Sequence variants of a two-helix minibinder against a phage tail fiber assembly protein

The target was a tail fiber assembly protein, or possibly one domain of it; proteins of this family help bacteriophages build the fibers with which they recognize their hosts. Its sequence was as follows.

Target: MATKAINKNGIITVHNGVPKTLYSSSGTYLNAQAMSEASLREAGLYDVVLPEDYNVAIHDLSEIFWDSANAVFTYTKSDKTWSQSLADMKTAKIANLKANANSKLAETDWYIIRKNDDGTAVPSDITTARAAIRTAVGTKETEINALTEKSAVVLYDINLD

The surface considered here combined strand residues (Lys8, Ile12, Val14, His15, Tyr23 and Leu61) with loop residues, among them Met1, Thr3, Asn16, Lys20, Thr21, Leu50, Tyr54, Val56, Glu63 and Tyr75. It was therefore mixed: greasy and aromatic patches lay beside polar groups and a few charges. The binder was a 68-residue minibinder that met this surface with two helices.

Starting design: DAFGNIEFDEDSLEELQENIEEYLEVLQEFNNNYDSLSDEEKEEYIDELEQYYIVILEQLKAMARALQ

The predicted pose of the binder on its target:
């Protein structure tokens, strides 16, 4: 379903696809969903396109406007700002990273408990996987601490697949 | 019209309600299946949810202007 919009006398209306009734400066079209793409464009209905590399986590959008060069309705994007300091954002991200690690390690903690209980060895693939998680956390923590922009902290991927 | 602005009528309200319902269905499906989705499938869901978010936001703005 393609987002579409139309400017009627200075007012831009946005639809989820082609509306049943299209209110255009050139007239009212009661069966707009039966119209060809060419007829809809002639009536003033065009696609809505988001700005390149838009990410809702780090960008704000302007009001919608007509882009005559590309024949679409679109937005300009601007950077979000955060009141939290960079250092505090890093601390929170690292805390979440460590919580993810604890959740993953918990999946295999029973092997450690069994070894302590009855001496059964932990399989070497489990030992290796747990060590890899801990190494990944250390690497990612170092990378997070090296970031210089708040947006980079927001976007930093802390998944430990 | 019921909202005192001809640019936001009964058809517009119905469209907004349908978009919200569809958005919530897609979001629930995404959340329920997340662990089984490929990276490509996840990207497709995110793109679809983003489209709904933008449409709904613009329609809410239109409704707010009509209620002025």
């Amino acid at each position: 379903m393609a987002t579409k919009a139309i400017n009627k006398n200075g007012i831009i209306t946005v639809h989820n696809g082609v509306p049943k009734t299209l209110y255009s400066s050139s007239g009212t079209y009661l069966n707009a969903q039966a119209m060809s793409e060419a007829s809809l464009r002639e009536a003033g209905l065009y696609d809505v396109v988001l700005p390149e590399d838009y990410n809702v986590a780090i960008h704000d959008l302007s009001e919608i406007f007509w882009d005559s060069a590309n024949a679409v309705f679109t937005y300009t994007k601007s950077d979000k700002t955060w009141s939290q300091s960079l250092a505090d954002m890093k601390t929170a991200k690292i805390a979440n990273l460590k919580a993810n690690a604890n959740s993953k390690l918990a999946e295999t903690d029973w092997y450690i408990i069994r070894k302590n209980d009855d001496g059964t060895a932990v399989p070497s693939d489990i030992t290796t996987a747990r060590a890899a998680i801990r190494t990944a956390v250390g690497t990612k923590e170092t990378e997070i601490n090296a970031l210089t922009e708040k947006s980079a902290v927001v976007l930093y991927d802390i998944n430990l697949d | 019209d019921a909202f005192g602005n001809i640019e936001f009528d009964e058809d517009s309200l119905e469209e907004l309600q349908e978009n919200i319902e569809e958005y919530l269905e897609v979001l629930q499906e995404f959340n329920n299946n997340y662990d089984s989705l490929s990276d490509e499938e996840k990207e497709e869901y995110i793109d679809e949810l983003e489209q709904y978010y933008i449409v709904i936001l613009e329609q809410l703005k239109a409704m707010a202007r009509a209620l002025q």

All structures and all statements about binding in this note were computed, not measured. Each variant was compared with the template, meaning the best design up to that point.

The first variant carried Glu15Leu/Asn19Gln, both in helix 1. In the template, Glu15 hydrogen-bonded to the target's His15 and to the backbone of its Asn16, while Asn19 hydrogen-bonded to the same Asn16 and lay against it. Predicted affinity decreased sharply, and the template was kept. No reliable placement of the variant emerged, so its contacts could not be read. Leucine cannot hydrogen-bond through its side chain, which may have mattered at position 15, but the two mutations were not separated.

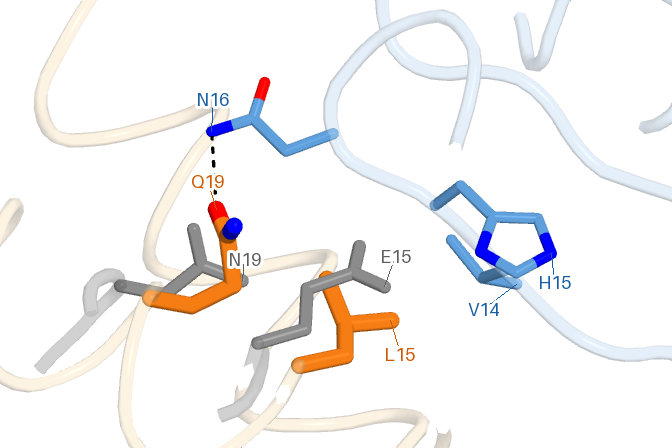
Close-up of Glu15Leu/Asn19Gln with the target's Val14, His15 and Asn16 in blue, the old side chains in gray and the new ones in orange. Here and below, any dashes link polar atoms that lie close in one sampled model; the discussion ignores those that don't recur across predictions.

Asn19Ser/Ile54Gln paired the same helix 1 position with one in helix 2. Asn19 bonded to the target's Asn16 as before, and Ile54 rested against the target's Leu50 and Tyr75. The prediction was again much poorer: affinity decreased by a large margin and the template stood. The binder could not be placed with confidence. A polar glutamine probably suited the greasy surroundings of position 54 less well than isoleucine, though the serine may have contributed.

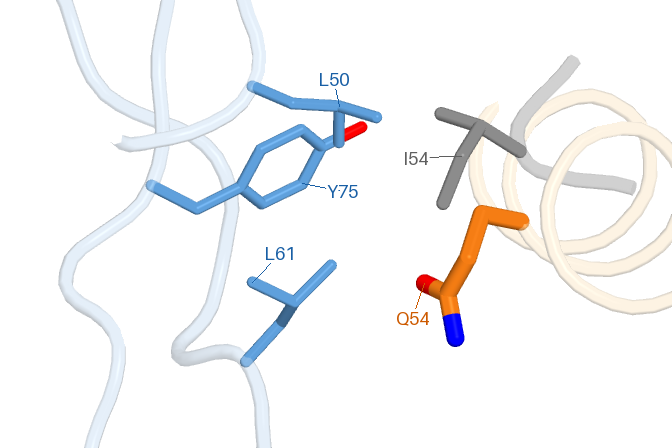
Close-up of Ile54Gln with the target's Leu50, Leu61 and Tyr75.

In the variant Glu7Thr/Glu15Gly, both mutations lay in helix 1. Glu7 sat against the target's Ile11, and Glu15 held its polar contacts with the target's His15 and Asn16. Predicted affinity fell far below that of the template, which remained in place. With no dependable pose, the new contacts were unknown. Glycine has no side chain with which to replace those of Glu15, a plausible part of the loss, but the effect of Glu7Thr could not be excluded.

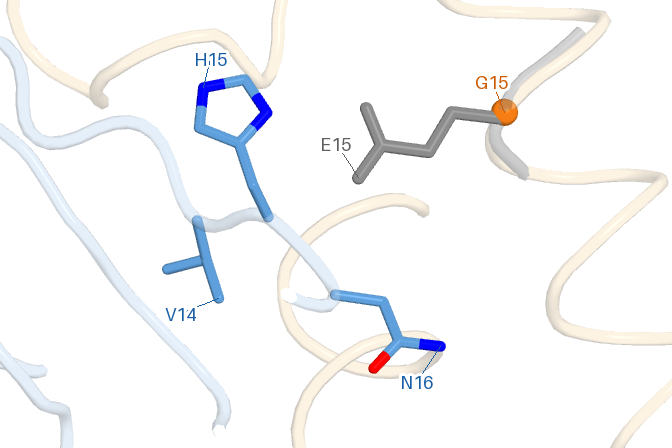
Close-up of Glu15Gly, with the variant laid onto the pose of the earlier design, and the target's Val14, His15 and Asn16.

Asn19Lys/Glu50Gln/Val55Glu changed one residue of helix 1 and two of helix 2. Asn19 contacted the target's Asn16, Glu50 lay against the target's Leu50 and Tyr54, and Val55 touched the target's Thr3 and Asn16. A large decrease in predicted affinity followed, and none of the three mutations was kept. The pose was too uncertain to interpret. Val55Glu placed a charge where a small greasy side chain had been, which may have been costly, but three simultaneous changes leave the cause open.

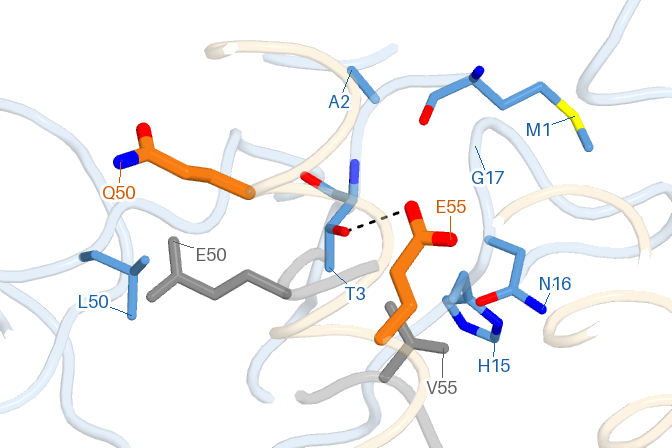
Close-up of Val55Glu/Glu50Gln with the target's Met1, Ala2, Thr3, His15, Asn16, Gly17 and Leu50.

Asp11Glu/Asn19Thr altered two helix 1 positions. Asp11 only grazed the target's Thr21, whereas Asn19 both hydrogen-bonded to the target's Asn16 and lay against it. Predicted affinity increased, and both mutations passed into the template. Glu11 now hydrogen-bonded to Thr21. Thr19 kept its contact with Asn16 but not the hydrogen bond, while the binder's Glu22 gained one to that same residue. Glu58 lost its contact with the target's Ile64. The longer acidic side chain at position 11 may have helped by reaching Thr21, although the pair was tested only together.

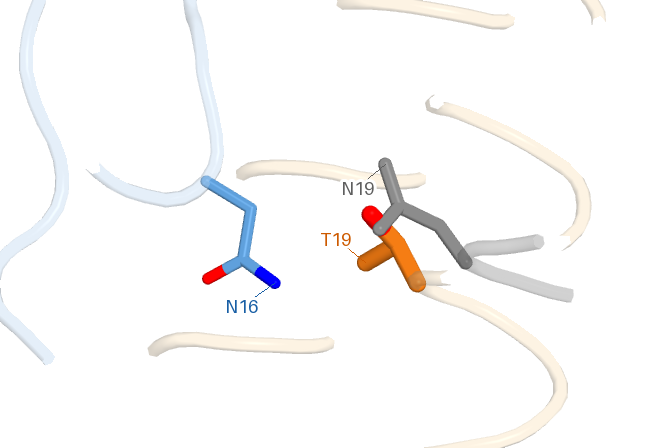
Close-up of Asn19Thr with the target's Asn16.

The variant Glu7Arg/Glu11Phe/Glu15Val was built on that template. Glu7 had no steady contact with the target, Glu11 hydrogen-bonded to the target's Thr21, and Glu15 bonded to the target's His15 and the backbone of Asn16. Predicted affinity dropped heavily, so the template was unchanged. No trustworthy pose was obtained. Phenylalanine and valine both lack side-chain hydrogen-bonding groups, so polar links at positions 11 and 15 could not have been maintained; how much each mutation cost is unknown.

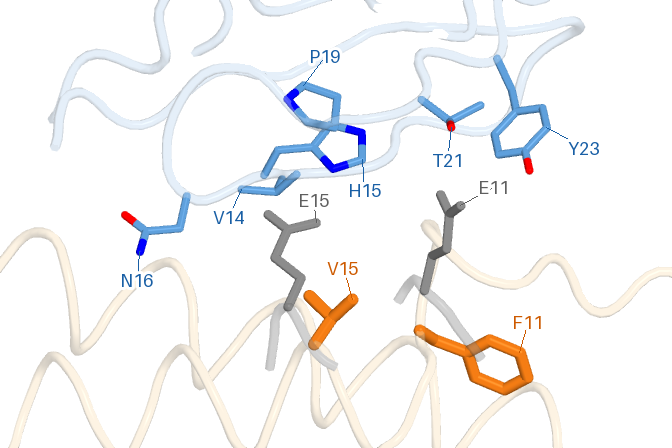
Close-up of Glu15Val/Glu11Phe with the target's Val14, His15, Asn16, Pro19, Thr21 and Tyr23.

Gln51Lys/Glu58Ala/Lys61Leu concentrated on helix 2. Gln51 hydrogen-bonded to the target's Thr3, Glu58 lay against the target's Val14 and Tyr75 and hydrogen-bonded to the latter, and Lys61 formed a salt bridge with the target's Glu63. With these replaced, affinity was predicted to be far lower, and the template was retained. The complex lacked a settled pose. Leucine cannot pair with the negative Glu63, nor can alanine hydrogen-bond to Tyr75 through its side chain; either loss could have contributed.

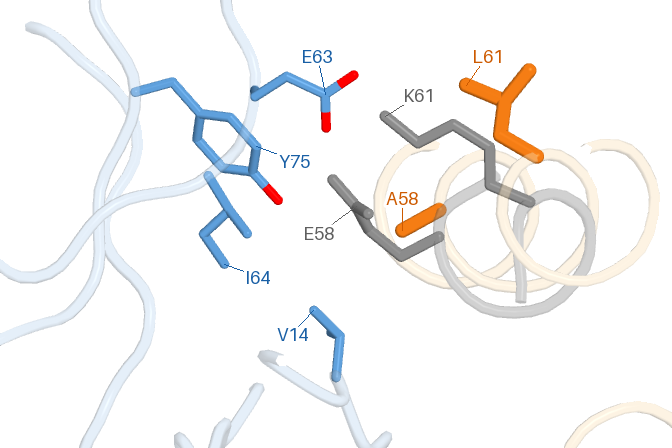
Close-up of Glu58Ala/Lys61Leu with the target's Val14, Glu63, Ile64 and Tyr75.

Phe8Gln/Glu11Asp/Ile54Val touched both helices and returned position 11 to its original aspartate. Phe8 made no lasting contact with the target, Glu11 hydrogen-bonded to the target's Thr21, and Ile54 rested against the target's Leu50 and Tyr75. Predicted affinity increased, and all three mutations were carried forward. Gln8 came to lie against the target's Tyr23; Asp11 did so too and hydrogen-bonded to it, while Asp9 lost its own bond there. Val54 kept its earlier partners and added the target's Leu61. Elsewhere, Glu18 gained a salt bridge with the target's Lys20, and Glu50 a hydrogen bond to the backbone of Val56. The added polar contacts with Tyr23 and Lys20 may explain the gain, but no single mutation can claim it.

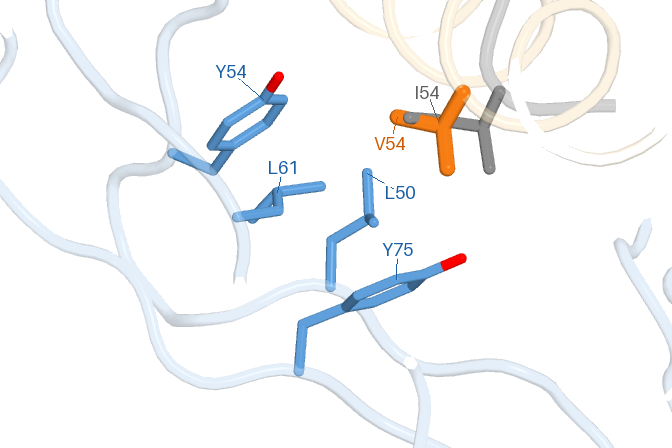
Close-up of Ile54Val with the target's Leu50, Tyr54, Leu61 and Tyr75.

Glu15Leu/Tyr53Asp/Arg65Phe followed. Glu15 still held the target's His15 and Asn16, Tyr53 lay against the target's Val56, and Arg65 had no steady contact. Predicted affinity decreased greatly, and the template was left as it was. The variant had no well-defined pose. Two plausible costs were the polar contacts of Glu15 and the exchange of an aromatic ring beside Val56 for a charged group, though Arg65Phe was also present.

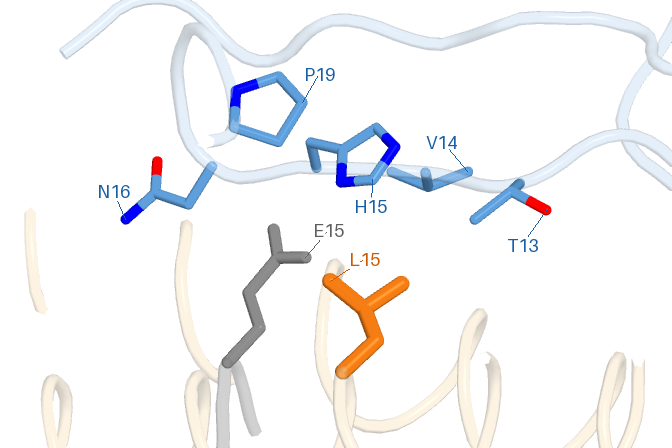
Close-up of Glu15Leu with the target's Thr13, Val14, His15, Asn16 and Pro19.

Glu7Arg/Tyr53Lys combined a position that just brushed the target's Tyr23 with Tyr53, which covered the target's Val56. Predicted affinity decreased, this time plainly rather than drastically, and the mutations were dropped. Arg7 made only passing contact with the target's Tyr23 and Leu30, and Lys53 had no steady partner. Glu50 and Gln59 also lost their hydrogen bonds to the backbones of the target's Val56 and Val14. Replacing the aromatic ring with a charged chain probably weakened the contact near Val56.

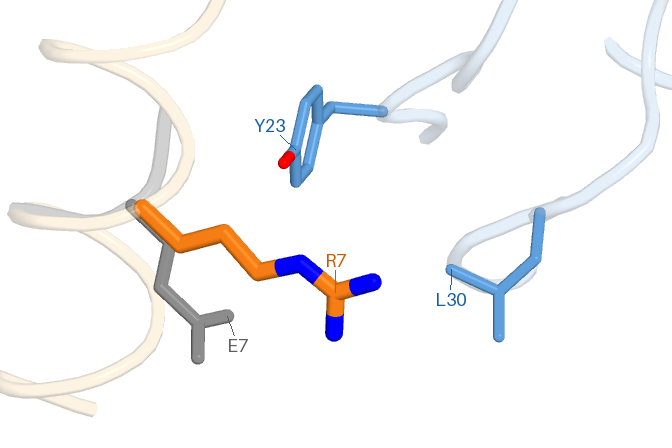
Close-up of Glu7Arg with the target's Tyr23 and Leu30.

Asp11Met/Glu50Met/Arg65Ile put greasy residues at three positions. Asp11 hydrogen-bonded to the target's Tyr23, Glu50 bonded to the backbone of the target's Val56 and lay against that residue, and Arg65 was free of steady contact. Predicted affinity was much reduced, and the template was preserved. No pose could be relied on. Methionine could not have reproduced the hydrogen bonds of either acid, a likely but unisolated contribution.

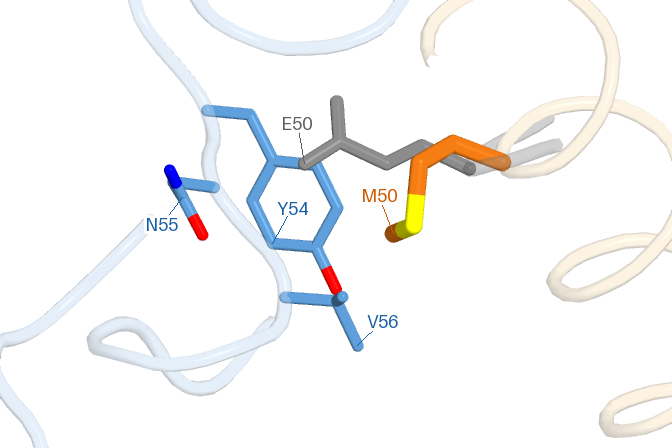
Close-up of Glu50Met, with the variant laid onto the pose of the earlier design, and the target's Tyr54, Asn55 and Val56.

In Glu22Leu/Val55Leu, the first residue had hydrogen-bonded to the target's Asn16 and the second had lain against the target's Thr3, Val14 and Asn16. Predicted affinity was essentially unchanged, and the template was not replaced. Leu22 merely skimmed Asn16, while Leu55 reached Met1, Val14, His15 and Asn16. Glu18 lost its salt bridge with Lys20, Thr19 its contact with Asn16, and Gln59 its hydrogen bond to the backbone of Val14. The broader greasy contact of Leu55 may have offset these polar losses.

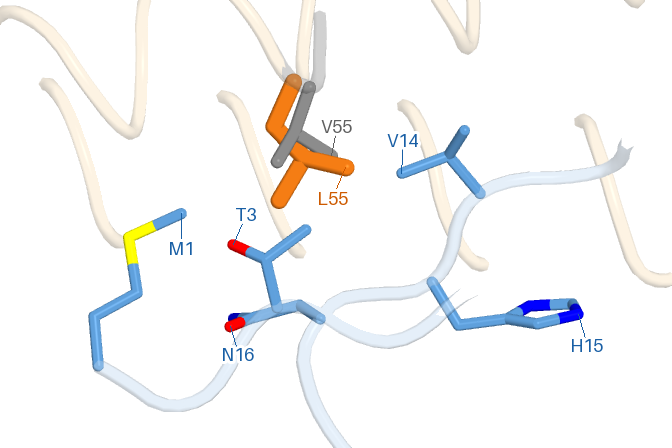
Close-up of Val55Leu with the target's Met1, Thr3, Val14, His15 and Asn16.

Gln51Tyr/Tyr52Lys changed neighboring residues in helix 2. Gln51 made only light contact with the target's Met1, Thr3 and Leu50, and Tyr52 lay against Met1. Predicted affinity increased, and both mutations entered the template. Tyr51 rested against the target's Thr3, Val49 and Leu50 and hydrogen-bonded to the backbone of Leu50; Lys52 hydrogen-bonded to the target's Asn16. Val55 gained His15, whereas Glu50 lost its contacts with Val56 and Val54 its contact with Leu61. Tyrosine's ring and hydroxyl suit a site that is both greasy and polar, a probable advantage, although Lys52 arrived with it.

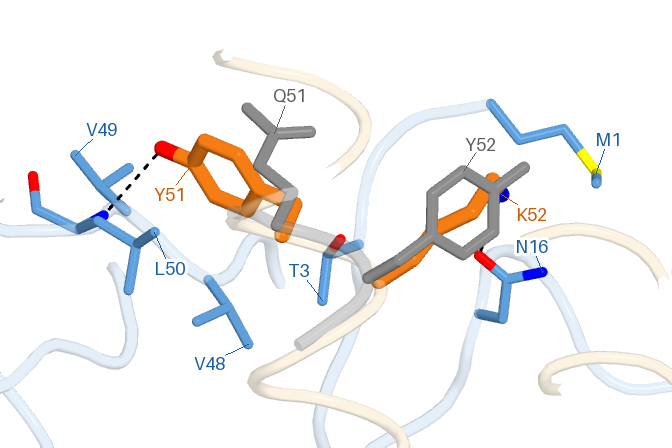
Close-up of Gln51Tyr/Tyr52Lys with the target's Met1, Thr3, Asn16, Val48, Val49 and Leu50.

Glu7Lys/Asp35Ser addressed two marginal positions: Glu7 skirted the target's Tyr23, and Asp35 had no steady contact. Predicted affinity stayed about level, and the template was kept. Lys7 still made only slight contact with Tyr23, and Ser35 none that lasted. The small part both positions played at the interface is consistent with this result.

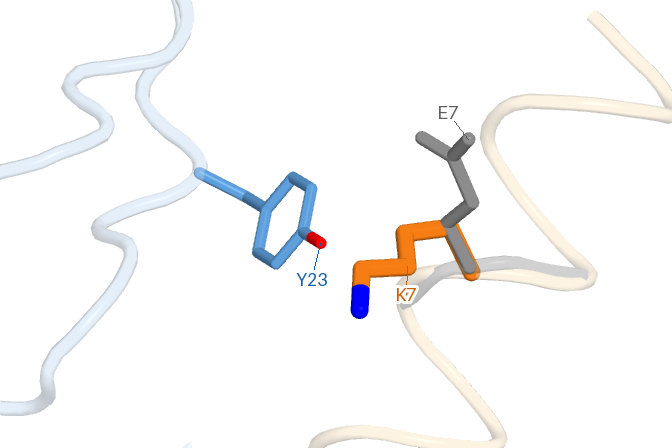
Close-up of Glu7Lys with the target's Tyr23.

Asp11Glu/Lys52Leu/Glu58Asn affected three contacting residues. Asp11 hydrogen-bonded to the target's Tyr23, Lys52 to its Asn16, and Glu58 to its Tyr75, with Glu58 also lying against Val14. Predicted affinity decreased severely, and the template held. The pose was unreliable. Leucine cannot supply the hydrogen bond that Lys52 had made, which may have contributed; the roles of the other two changes remain unresolved.

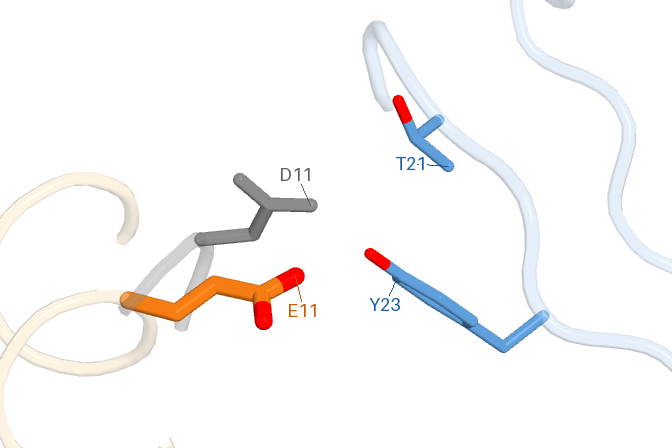
Close-up of Asp11Glu, with the variant laid onto the pose of the earlier design, and the target's Thr21 and Tyr23.

Gln8Ile/Tyr51Phe replaced two polar-capable residues with greasier ones. Gln8 lay against the target's Tyr23, while Tyr51 sat against Thr3, Val49 and Leu50 and bonded to the backbone of Leu50. Predicted affinity decreased strongly, and neither mutation was adopted. Ile8 had no steady contact. Phe51 still lay against Thr3 and Leu50, and now Val48, but without the hydrogen bond. Asp11 lost Tyr23 and Glu18 lost Lys20, despite new contacts from Glu50, Val54 and Val55. Phenylalanine lacks tyrosine's hydroxyl, which accounts for the missing bond, but not necessarily for the whole decrease.

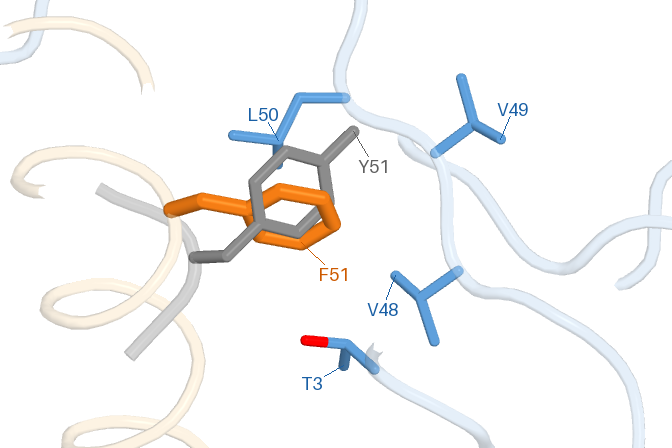
Close-up of Tyr51Phe with the target's Thr3, Val48, Val49 and Leu50.

The best design overall was therefore the template produced by Gln51Tyr/Tyr52Lys. It differed from the starting design by Phe8Gln, Asn19Thr, Gln51Tyr, Tyr52Lys and Ile54Val, and its predicted affinity was far higher.

Final design: DAFGNIEQDEDSLEELQETIEEYLEVLQEFNNNYDSLSDEEKEEYIDELEYKYVVILEQLKAMARALQ

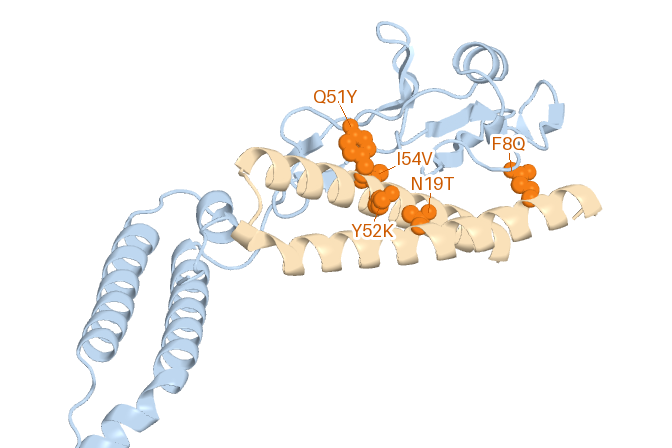
The whole final complex, with the target in pale blue, the binder in pale orange and the side chains that differ from the starting design as orange spheres.

Taken together, the predictions favored a binder whose helix 1 offered polar and acidic side chains. Glu15 faced the target's His15 and Asn16, and every variant that replaced it with leucine, glycine or valine fared far worse, though always alongside other mutations. Position 11 favored an acid near Thr21 and Tyr23; aspartate was present in the best design, glutamate gave mixed results in different combinations, and phenylalanine and methionine appeared only in poor ones. Gln8 beside Tyr23, Thr19 beside Asn16, and Glu14 and Glu18 paired with Lys20 completed this side.

Helix 2 favored a mixture. Tyr51 and Lys52 joined Thr3, Leu50 and Asn16, Tyr53 covered Val56, and small greasy residues suited positions 54 and 55, where leucine at 55 was also tolerated. Glu58 next to Tyr75 and Lys61 opposite Glu63 were best left in place. The changes to avoid were greasy replacements for residues making polar contacts, and charged or polar ones at positions 53 to 55. Position 7 mattered less, since lysine there was accepted. Because nearly every variant combined several mutations, these preferences are predictions about patterns, not proven effects of single residues.